The target is a bacterial HTH gntR-type domain-containing protein.

Target sequence: MQFNNTPLKMIKRLTVAEQAFEILKQRIICEQYPSGYQLRQDELSKDMGLSRIPLREAFLRLQAEGFIDLVAHKGGVVRGLSLAEAIELFELRLLLETNLLAKAIPLLSEENLLAAEKALNAFDQLAEDRDKLSNATELNWQFHYWLYEPAGKIETIKILRKLHSNCERYLRRQILQENAFAVAHEQHFEILQHCRNRDSKAAVAQLSKHISGVFAQLKAMQAEFN

Starting minibinder sequence: MSREERFEEILKYLIEFLEKKIKKYKDSTSSTDKKILKKLKKTLKKLKKYKDLQDSGISYDYEDFKEVLQEAMDIMFEFMVLP

Computed backbone of the complex, before any changes:
Amino acid sequence: MQFNNTPLKMIKRLTVAEQAFEILKQRIICEQYPSGYQLRQDELSKDMGLSRIPLREAFLRLQAEGFIDLVAHKGGVVRGLSLAEAIELFELRLLLETNLLAKAIPLLSEENLLAAEKALNAFDQLAEDRDKLSNATELNWQFHYWLYEPAGKIETIKILRKLHSNCERYLRRQILQENAFAVAHEQHFEILQHCRNRDSKAAVAQLSKHISGVFAQLKAMQAEFN
Amino acid sequence: MSREERFEEILKYLIEFLEKKIKKYKDSTSSTDKKILKKLKKTLKKLKKYKDLQDSGISYDYEDFKEVLQEAMDIMFEFMVLP
């Protein structure tokens, strides 16, 4: 966690609202709160031991990040999942990430490569400890972030973080599969090796294959219905 | 390839996909995985019903068939590799 490694005199901690947001987000991603589920602030305030102010702040953030809709007289309603929406999210990721990686590779430092490798190795260790699977998507993001960061496209990376977060809802089942980490590791490792070799064309091609995997086939199937 | 042949290929692919996933989940004790397994089996049964109709030359409602294909595709999407 990036915020909990600060030295004690410079420790930056999550606010109560930020903690509530992360807890509620994880419950939505894990389908403890399924699509259409009604989140009531009064009930959650009592159940979580929080006042309504930080809880309302968490709800506003959940809406802003696309996890719930705030509906008059219903509170926060968990948004549904749509194949068409998911395909669009992954298409946006494909467009942005291949562009970022191509720009970043000539500028990659050893520090970036080592940070990406560290995230990849930590991701592998989660496969050995299945009780800690909740961190998998953050480590996956860290791997990608360190490879894209040298492109210097700060606003694009902020948007991409949100796209990754929204994609997490669709990827939950894969994280729980026995082989999921091994397949993801192999694909990420190949991308990293091409980055180390400064082979921009190969790295971008492998990243494109990585992102477009199942959704490209689903998109092709969906097109037959039109 | 004809449109009908393309739908037959999609049906065949989705059956194989669901069969592979059911095999992976059949021994899980997780309540979440059991719910997934029930959903997989229910959809697979529907897909196989249409496969049997096609193999027997029996007509069926194409809109109903497309709805079952869409249901299976939505399930397939839940199993994407983490990019």

All structures and effects described here come from a structure prediction model, and no binding was measured.

Design 1 introduces K21→Q, E78→D and L82→A into the starting binder, the initial working design. K21 grazes target Q177, E78 forms a salt bridge with target R173, and L82, in the C-terminal tail, rests against target F123 and L171. The combination is predicted to be damaging and is not kept. The model cannot place the variant reliably. Aspartate may reach the arginine less easily, and alanine offers much less hydrophobic surface than leucine.

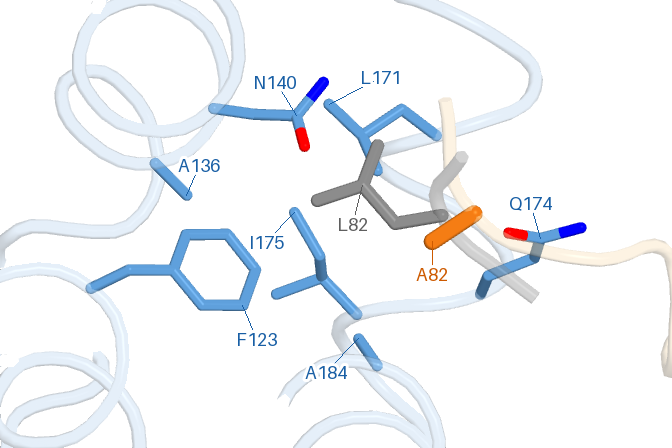
L82→A beside target F123, N140 and L171, with the old side chain in gray, the new one in orange and target residues in blue. Only one of the repeated predictions is pictured each time, with dashes for its possible hydrogen bonds; a bond that most other predictions lack is treated as absent in the text.

Design 2 combines M73→P, L82→N and P83→V. M73, in helix 3, lies among target L83, L218, M221, Q222 and F225, and L82 meets target F123 and L171. The terminal P83 contacts target F90, L171, H210 and I211, with a backbone hydrogen bond to target N140. The result is a much poorer predicted binder and is discarded. No dependable placement emerges, plausibly because proline disrupts helix 3 and asparagine brings a polar group into a hydrophobic site.

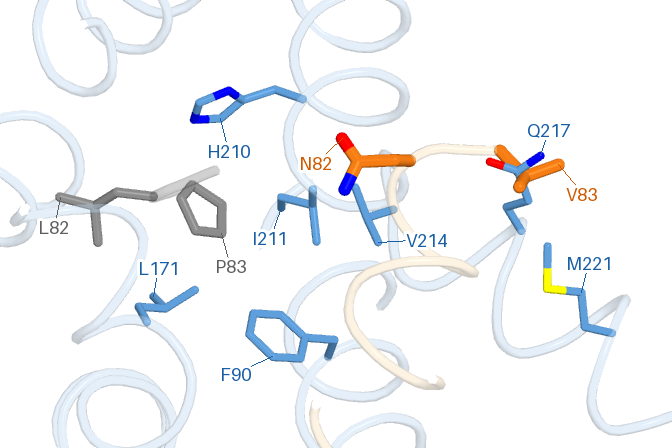
P83→V and L82→N, superposed on the working design's pose, with target F90, L171, H210 and I211.

Design 3 carries K66→L, M73→W and M76→F, all in helix 3. K66 leans on target F225, M73 sits between target L83 and the L218–F225 stretch, and M76 touches target V214, Q217 and L218. By the model, this variant is far less likely to bind, so the starting sequence stays. Its position on the target is uncertain. Rigid aromatic rings may not fit where flexible methionines do.

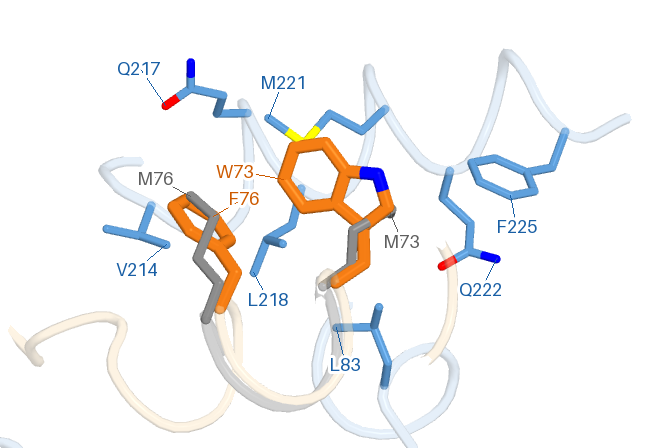
M73→W and M76→F, overlaid on the working design's pose, with target V214, L218, M221 and F225.

Design 4 makes Y25→K, S30→V and M80→A. Y25 only brushes target Q177, S30 in the loop after helix 1 has no consistent partner, and M80 lies against target V214 and F215. The modelled interface improves, and this becomes the working design. K25 remains marginal, V30 contacts target E178, and A80 stays on target F215 while its backbone hydrogen-bonds to target Q174. Binder S28 gains a hydrogen bond to target E178, and binder D33 bonds to that residue's backbone despite their like charges. The gain may reflect this new anchorage, a better-seated tail, or both.

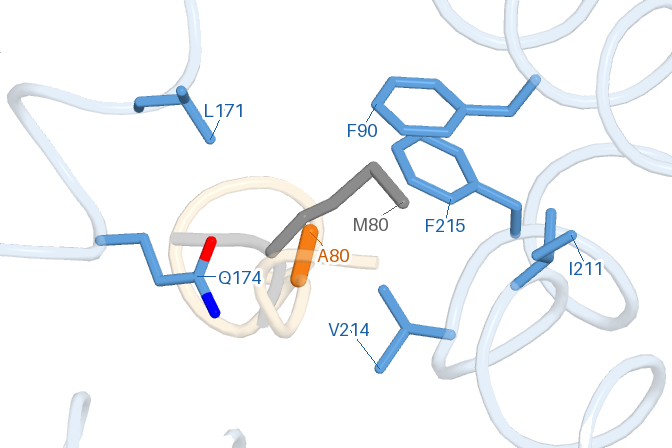
M80→A with target Q174, V214 and F215.

Design 5 alters the tail with V81→P and L82→V. V81 contacts target V183 and A184, while L82 now touches target F123, N140 and L171. The pair is predicted to be severely damaging, and Design 4 is retained. P81 merely skims target Q174 and V214, and V82 shifts to target F90. Binder S28 and V30 also lose target E178, and binder T32 loses target L176. A stiffer backbone and a shorter side chain probably dislodge the tail, with effects that spread to the loop.

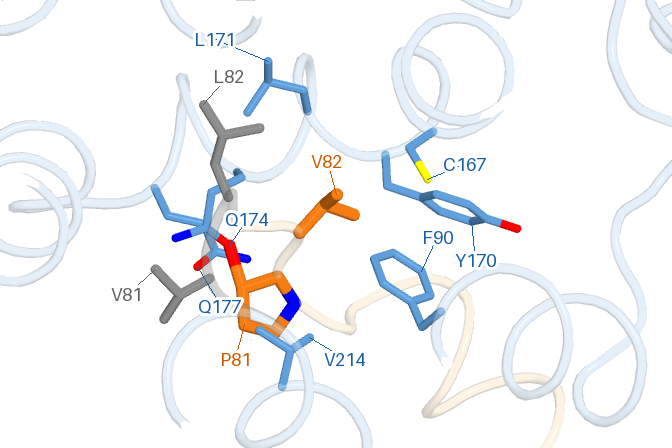
L82→V and V81→P with target F90, Q174 and V214.

Design 6 pairs D33→L with A80→L. D33, in helix 2, lies against target E178 and hydrogen-bonds to its backbone, and A80 engages target Q174 and F215. The modelled interface deteriorates sharply, and neither mutation is kept. The model finds no convincing arrangement of the complex. Leucine cannot reproduce the aspartate's hydrogen bond, and added bulk at position 80 may displace neighbouring contacts.

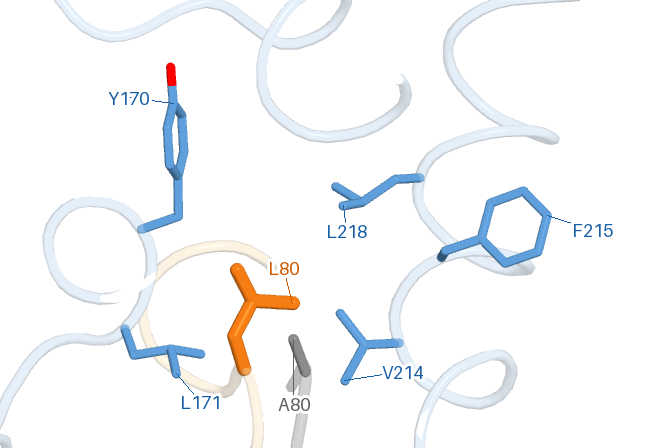
A80→L with target Y170, L171, V214 and F215.

Design 7 contains D33→P, Q70→S and F77→Y. D33 bonds to the backbone of target E178, Q70 hydrogen-bonds to target Q222, and F77 nestles among target L83, A86, Y170 and F215. This is a far poorer predicted binder than Design 4, which stays in place. Its binding mode is unresolved. Proline gives up the aspartate's bond, serine may be too short to reach its partner, and the tyrosine hydroxyl may be unwelcome in a largely nonpolar pocket.

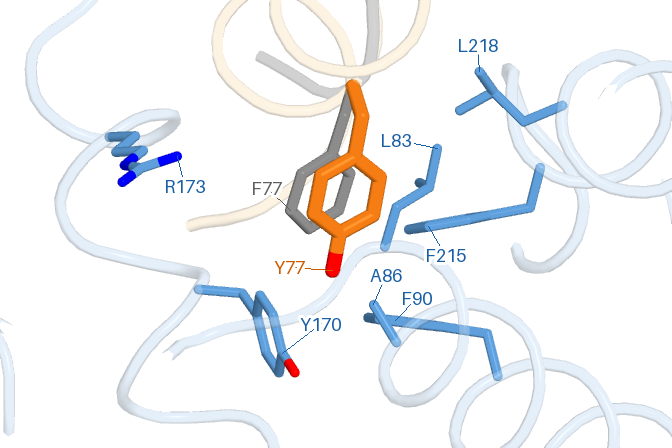
F77→Y, superposed on the working design's pose, with target L83, A86, Y170 and F215.

Design 8 brings together D33→Q, I36→N and L82→D. In helix 2, D33 engages target E178 and I36 rests on target Q177, while L82 lies against target F123, N140 and L171. The model rates binding as much less likely, and the mutations are dropped. No reliable complex is obtained. Burying a charge in the leucine's hydrophobic site is a plausible cause, although the helix 2 changes could also contribute.

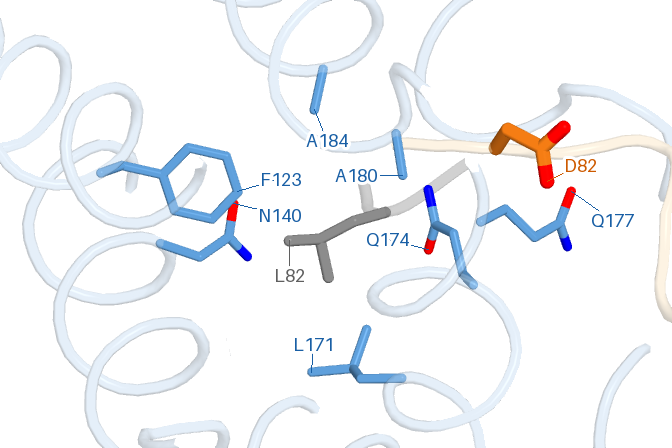
L82→D, overlaid on the working design's pose, with target F123, N140 and L171.

Design 9 has R6→K, V30→T and P83→V. R6, in helix 1, forms a salt bridge with target E224, and V30 touches target E178. P83 contacts target F90, R93, H210 and I211, with backbone hydrogen bonds to target R93 and N140. The set is predicted to be tolerated, with no clear gain, so Design 4 continues. K6 preserves the salt bridge, while T30 only grazes target E178. V83 bonds through its backbone to target R93 and H210 and lies against target F123, N140, L171, A184 and H188. Binder L82 gains a backbone bond to target R93, but binder V81 leaves target V183 and A184. The tail appears to exchange one set of contacts for a comparable one.

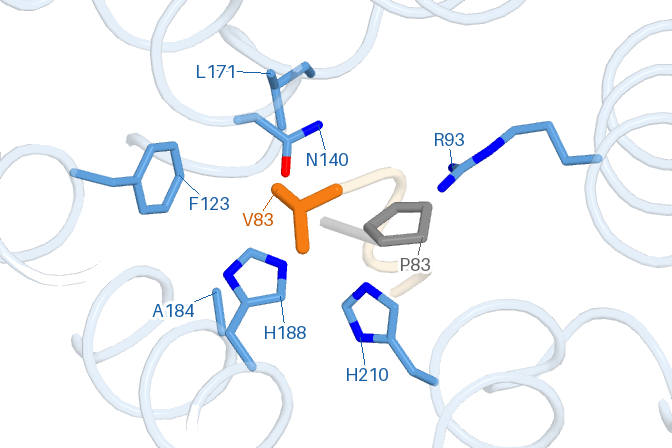
P83→V with target R93, F123, L171, H188 and H210.

Design 10 introduces R3→D, Y13→M and V81→L. R3 hydrogen-bonds to the backbone of target E224, Y13 covers target Q217 and M221, and V81 meets target V183 and A184. The effect is predicted to be strongly damaging, and the working design is unchanged. The model does not settle on a placement. Aspartate may repel target E224, and losing the tyrosine ring or enlarging residue 81 could add to the cost.

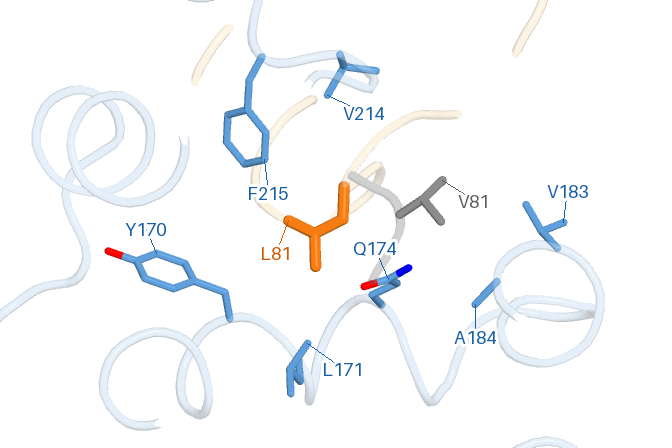
V81→L, superposed on the working design's pose, with target Q174, V183 and A184.

Design 11 couples R6→A with F79→L. R6 is paired with target E224, whereas F79, in helix 3, makes only glancing contact with target Q177 and V214. The variant is much less likely to bind, by the model, and is set aside. It has no well-defined position on the target. Since lysine at position 6 keeps the salt bridge in the tolerated Design 9, loss of the positive charge is a reasonable suspect, though F79 may also support the binder's fold.

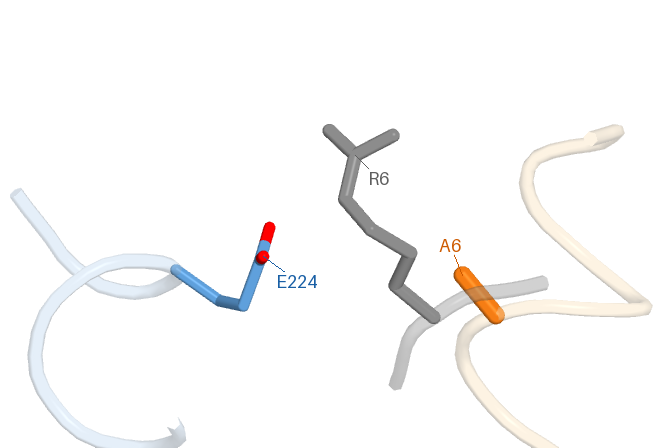
R6→A, overlaid on the working design's pose, with target E224.

Design 12 makes R3→K, T32→I and P83→S. R3 bonds to the backbone of target E224, and T32, in helix 2, touches target L176. P83 sits against target F90, H210 and I211, with backbone bonds to target R93 and N140. These mutations are predicted to be advantageous, and Design 12 becomes the working design. K3 keeps the backbone bond and adds a salt bridge to target E224, and I32 reaches both target L176 and Q177. S83 adds a side-chain hydrogen bond to target R93 and a backbone bond to target H144. A small polar residue seems to suit this polar end of the pocket, but any of the three mutations could account for the gain.

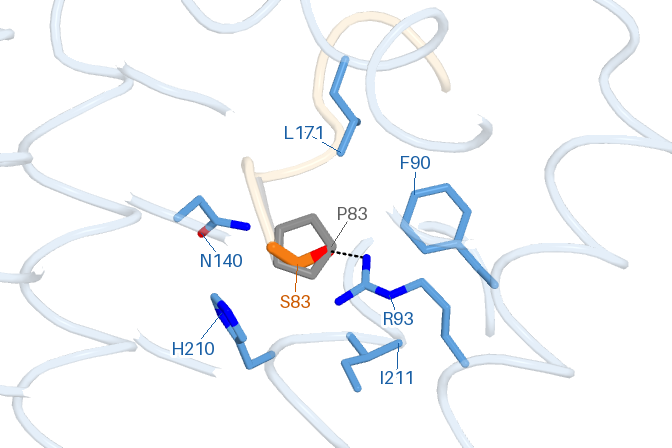
P83→S with target R93, N140, H210 and I211.

Design 13 combines D33→N, Q70→N and S83→A. D33 contacts target Q177 and the backbone of target E178, and Q70 now only brushes target L83, Q222 and F225. S83 hydrogen-bonds to target R93, N140 and H144. The modelled interface deteriorates, leaving Design 12 in place. N33 loses the backbone bond, and N70 rests on target F225. A83 lacks both the side-chain bond to target R93 and the backbone bond to target H144. Binder K25 and I36 also release target Q177, and binder I32 leaves target L176. The decline probably reflects loosening around both helix 2 and the C-terminus.

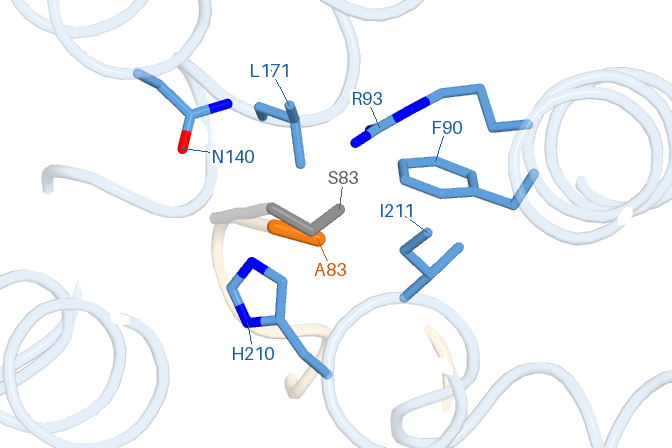
S83→A with target R93, N140, H210 and I211.

Design 14 carries K35→E and Q70→K. K35, in helix 2, makes only faint contact with target C30, and Q70 skims target L83, Q222 and F225. The result is a better predicted binder and is adopted as the working design. E35 forms a salt bridge with target R173, and K70 lies against target F225. Binder I32 also gains target R173, while binder M73 loses target L83. The charge reversal plausibly complements the arginine, and the lysine's aliphatic stem may suit the phenylalanine ring, but their effects are not separated.

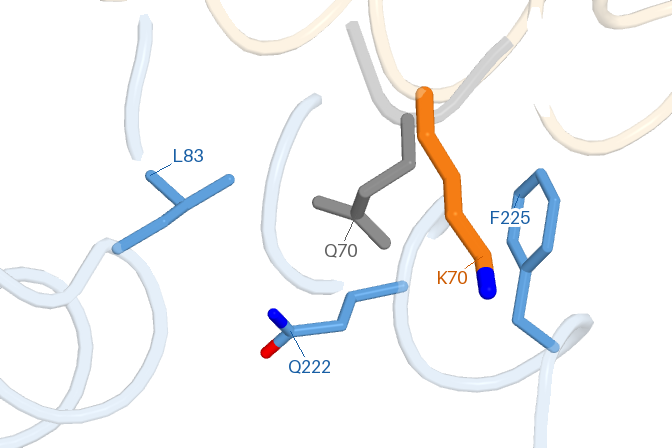
Q70→K with target L83, Q222 and F225.

Design 15 pairs K21→E in helix 1 with A72→G in helix 3. Neither original residue has a persistent target contact. The predicted effect is severely damaging, so Design 14 is retained. The new residues also stay clear of the target. Elsewhere, binder F17 loses target V214 and binder I32 and D33 lose target Q177, while binder F77 gains target L81 and binder A80 gains target Q174 and V214. These shifts do not readily explain so large a decline. Glycine may destabilize helix 3, or the charge reversal may disturb the binder's own fold.

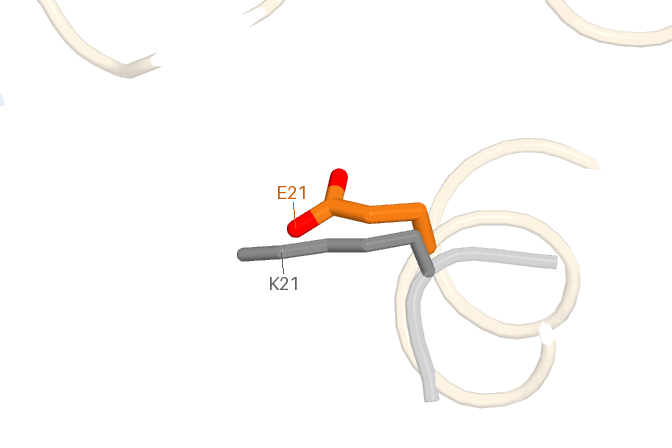
K21→E, with no target residue near enough to be drawn.

Design 16 contains F7→M and D74→N. F7, in helix 1, lies against target E224 and F225, and D74, in helix 3, grazes target L83. Predicted binding is essentially unchanged, and the mutations are not carried forward. Both new residues keep their predecessors' contacts, while binder E78 settles against target R173 and binder V81 reaches target Q187. Methionine apparently supplies enough nonpolar surface at position 7, and the charge at position 74 seems to matter little.

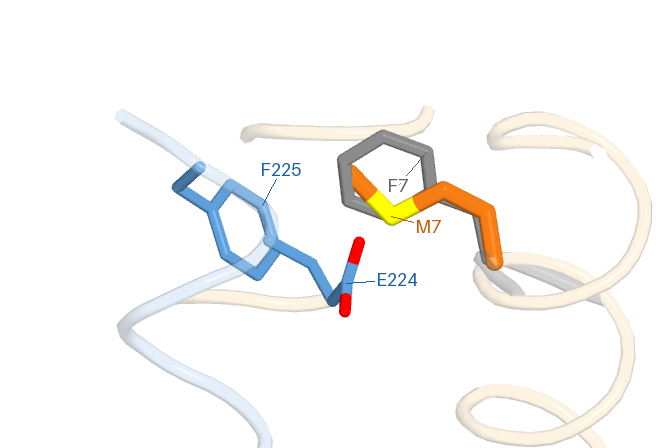
F7→M with target E224 and F225.

Design 17 introduces F77→M and A80→L. F77 contacts target L83, A86, Y170, F215 and L218 and forms a backbone hydrogen bond to target Q174, while A80 touches target F215. By the model, this variant is less likely to bind, and it is rejected. M77 retains only target L83 and Y170. L80 extends to target Y170 and L171, keeps target F215 and makes a backbone bond to target Q174. Binder I36 replaces I32 against target R173, and binder K25 and S28 lose their hydrogen bonds to target Q177 and E178. The larger leucine apparently does not compensate for the missing aromatic ring and may itself shift the binder.

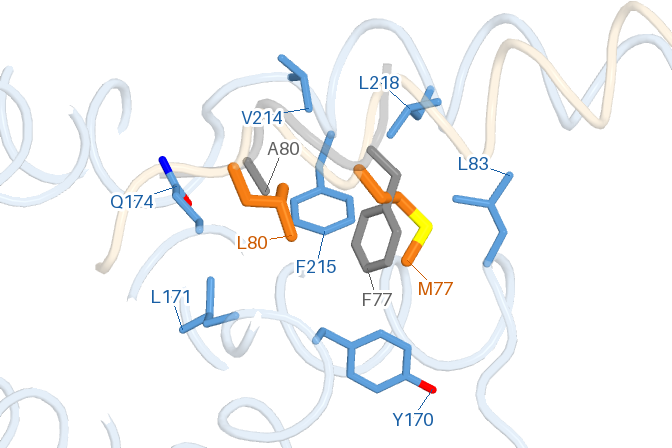
F77→M and A80→L with target L83, Y170, L171, F215 and L218.

Design 14 is the best overall, a far better predicted binder than the starting sequence, with a confidently modelled interface. It accumulates Y25→K, S30→V and M80→A from Design 4, R3→K, T32→I and P83→S from Design 12, and its own K35→E and Q70→K.

Final minibinder sequence: MSKEERFEEILKYLIEFLEKKIKKKKDSTVSIDKEILKKLKKTLKKLKKYKDLQDSGISYDYEDFKEVLKEAMDIMFEFAVLS

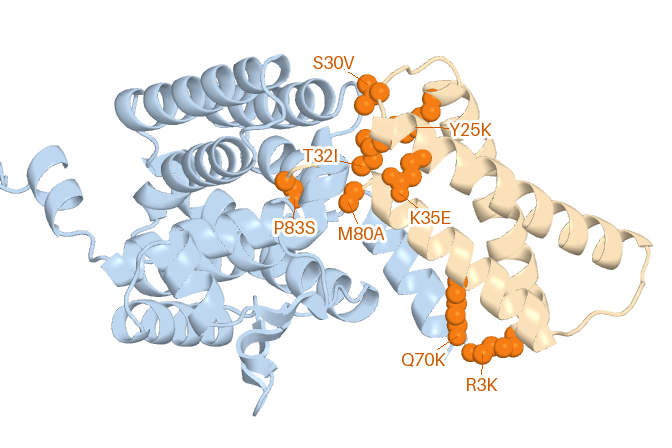
The whole final complex, with the target in pale blue, the binder in pale orange and side chains that differ from the start as orange spheres.

Because mutations always come in groups, the preferences at individual positions are inferences. The predictions favor a hydrophobic core supplied by helix 3, with flexible methionines at binder positions 73 and 76 along the target's V214–F225 stretch and phenylalanine at 77 among target L83, A86, Y170 and F215. In the tail, they favor a small alanine at 80, valine at 81, leucine at 82 against target F123 and L171, and a terminal serine that hydrogen-bonds to target R93. Helix 1 extends the nonpolar surface through binder I10, Y13, L14 and F17, and position 7 accepts phenylalanine or methionine.

Around this core, the model favors positive residues at binder positions 3 and 6 near target E224, glutamates at 35 and 78 for target R173, and lysine at 70 against target F225. The target's L176–E178 loop is best served by hydrogen bonds from binder K25, S28 and D33 and by nonpolar side chains at 30, 32 and 36. Every design that replaces binder D33 or L82 is a poorer predicted binder, even though D33 sits near a like charge. The predictions also argue against proline or glycine in helix 3, aromatic bulk at 73 and 76, replacing F77 or V81, enlarging residue 80, and removing the positive charges that face target E224.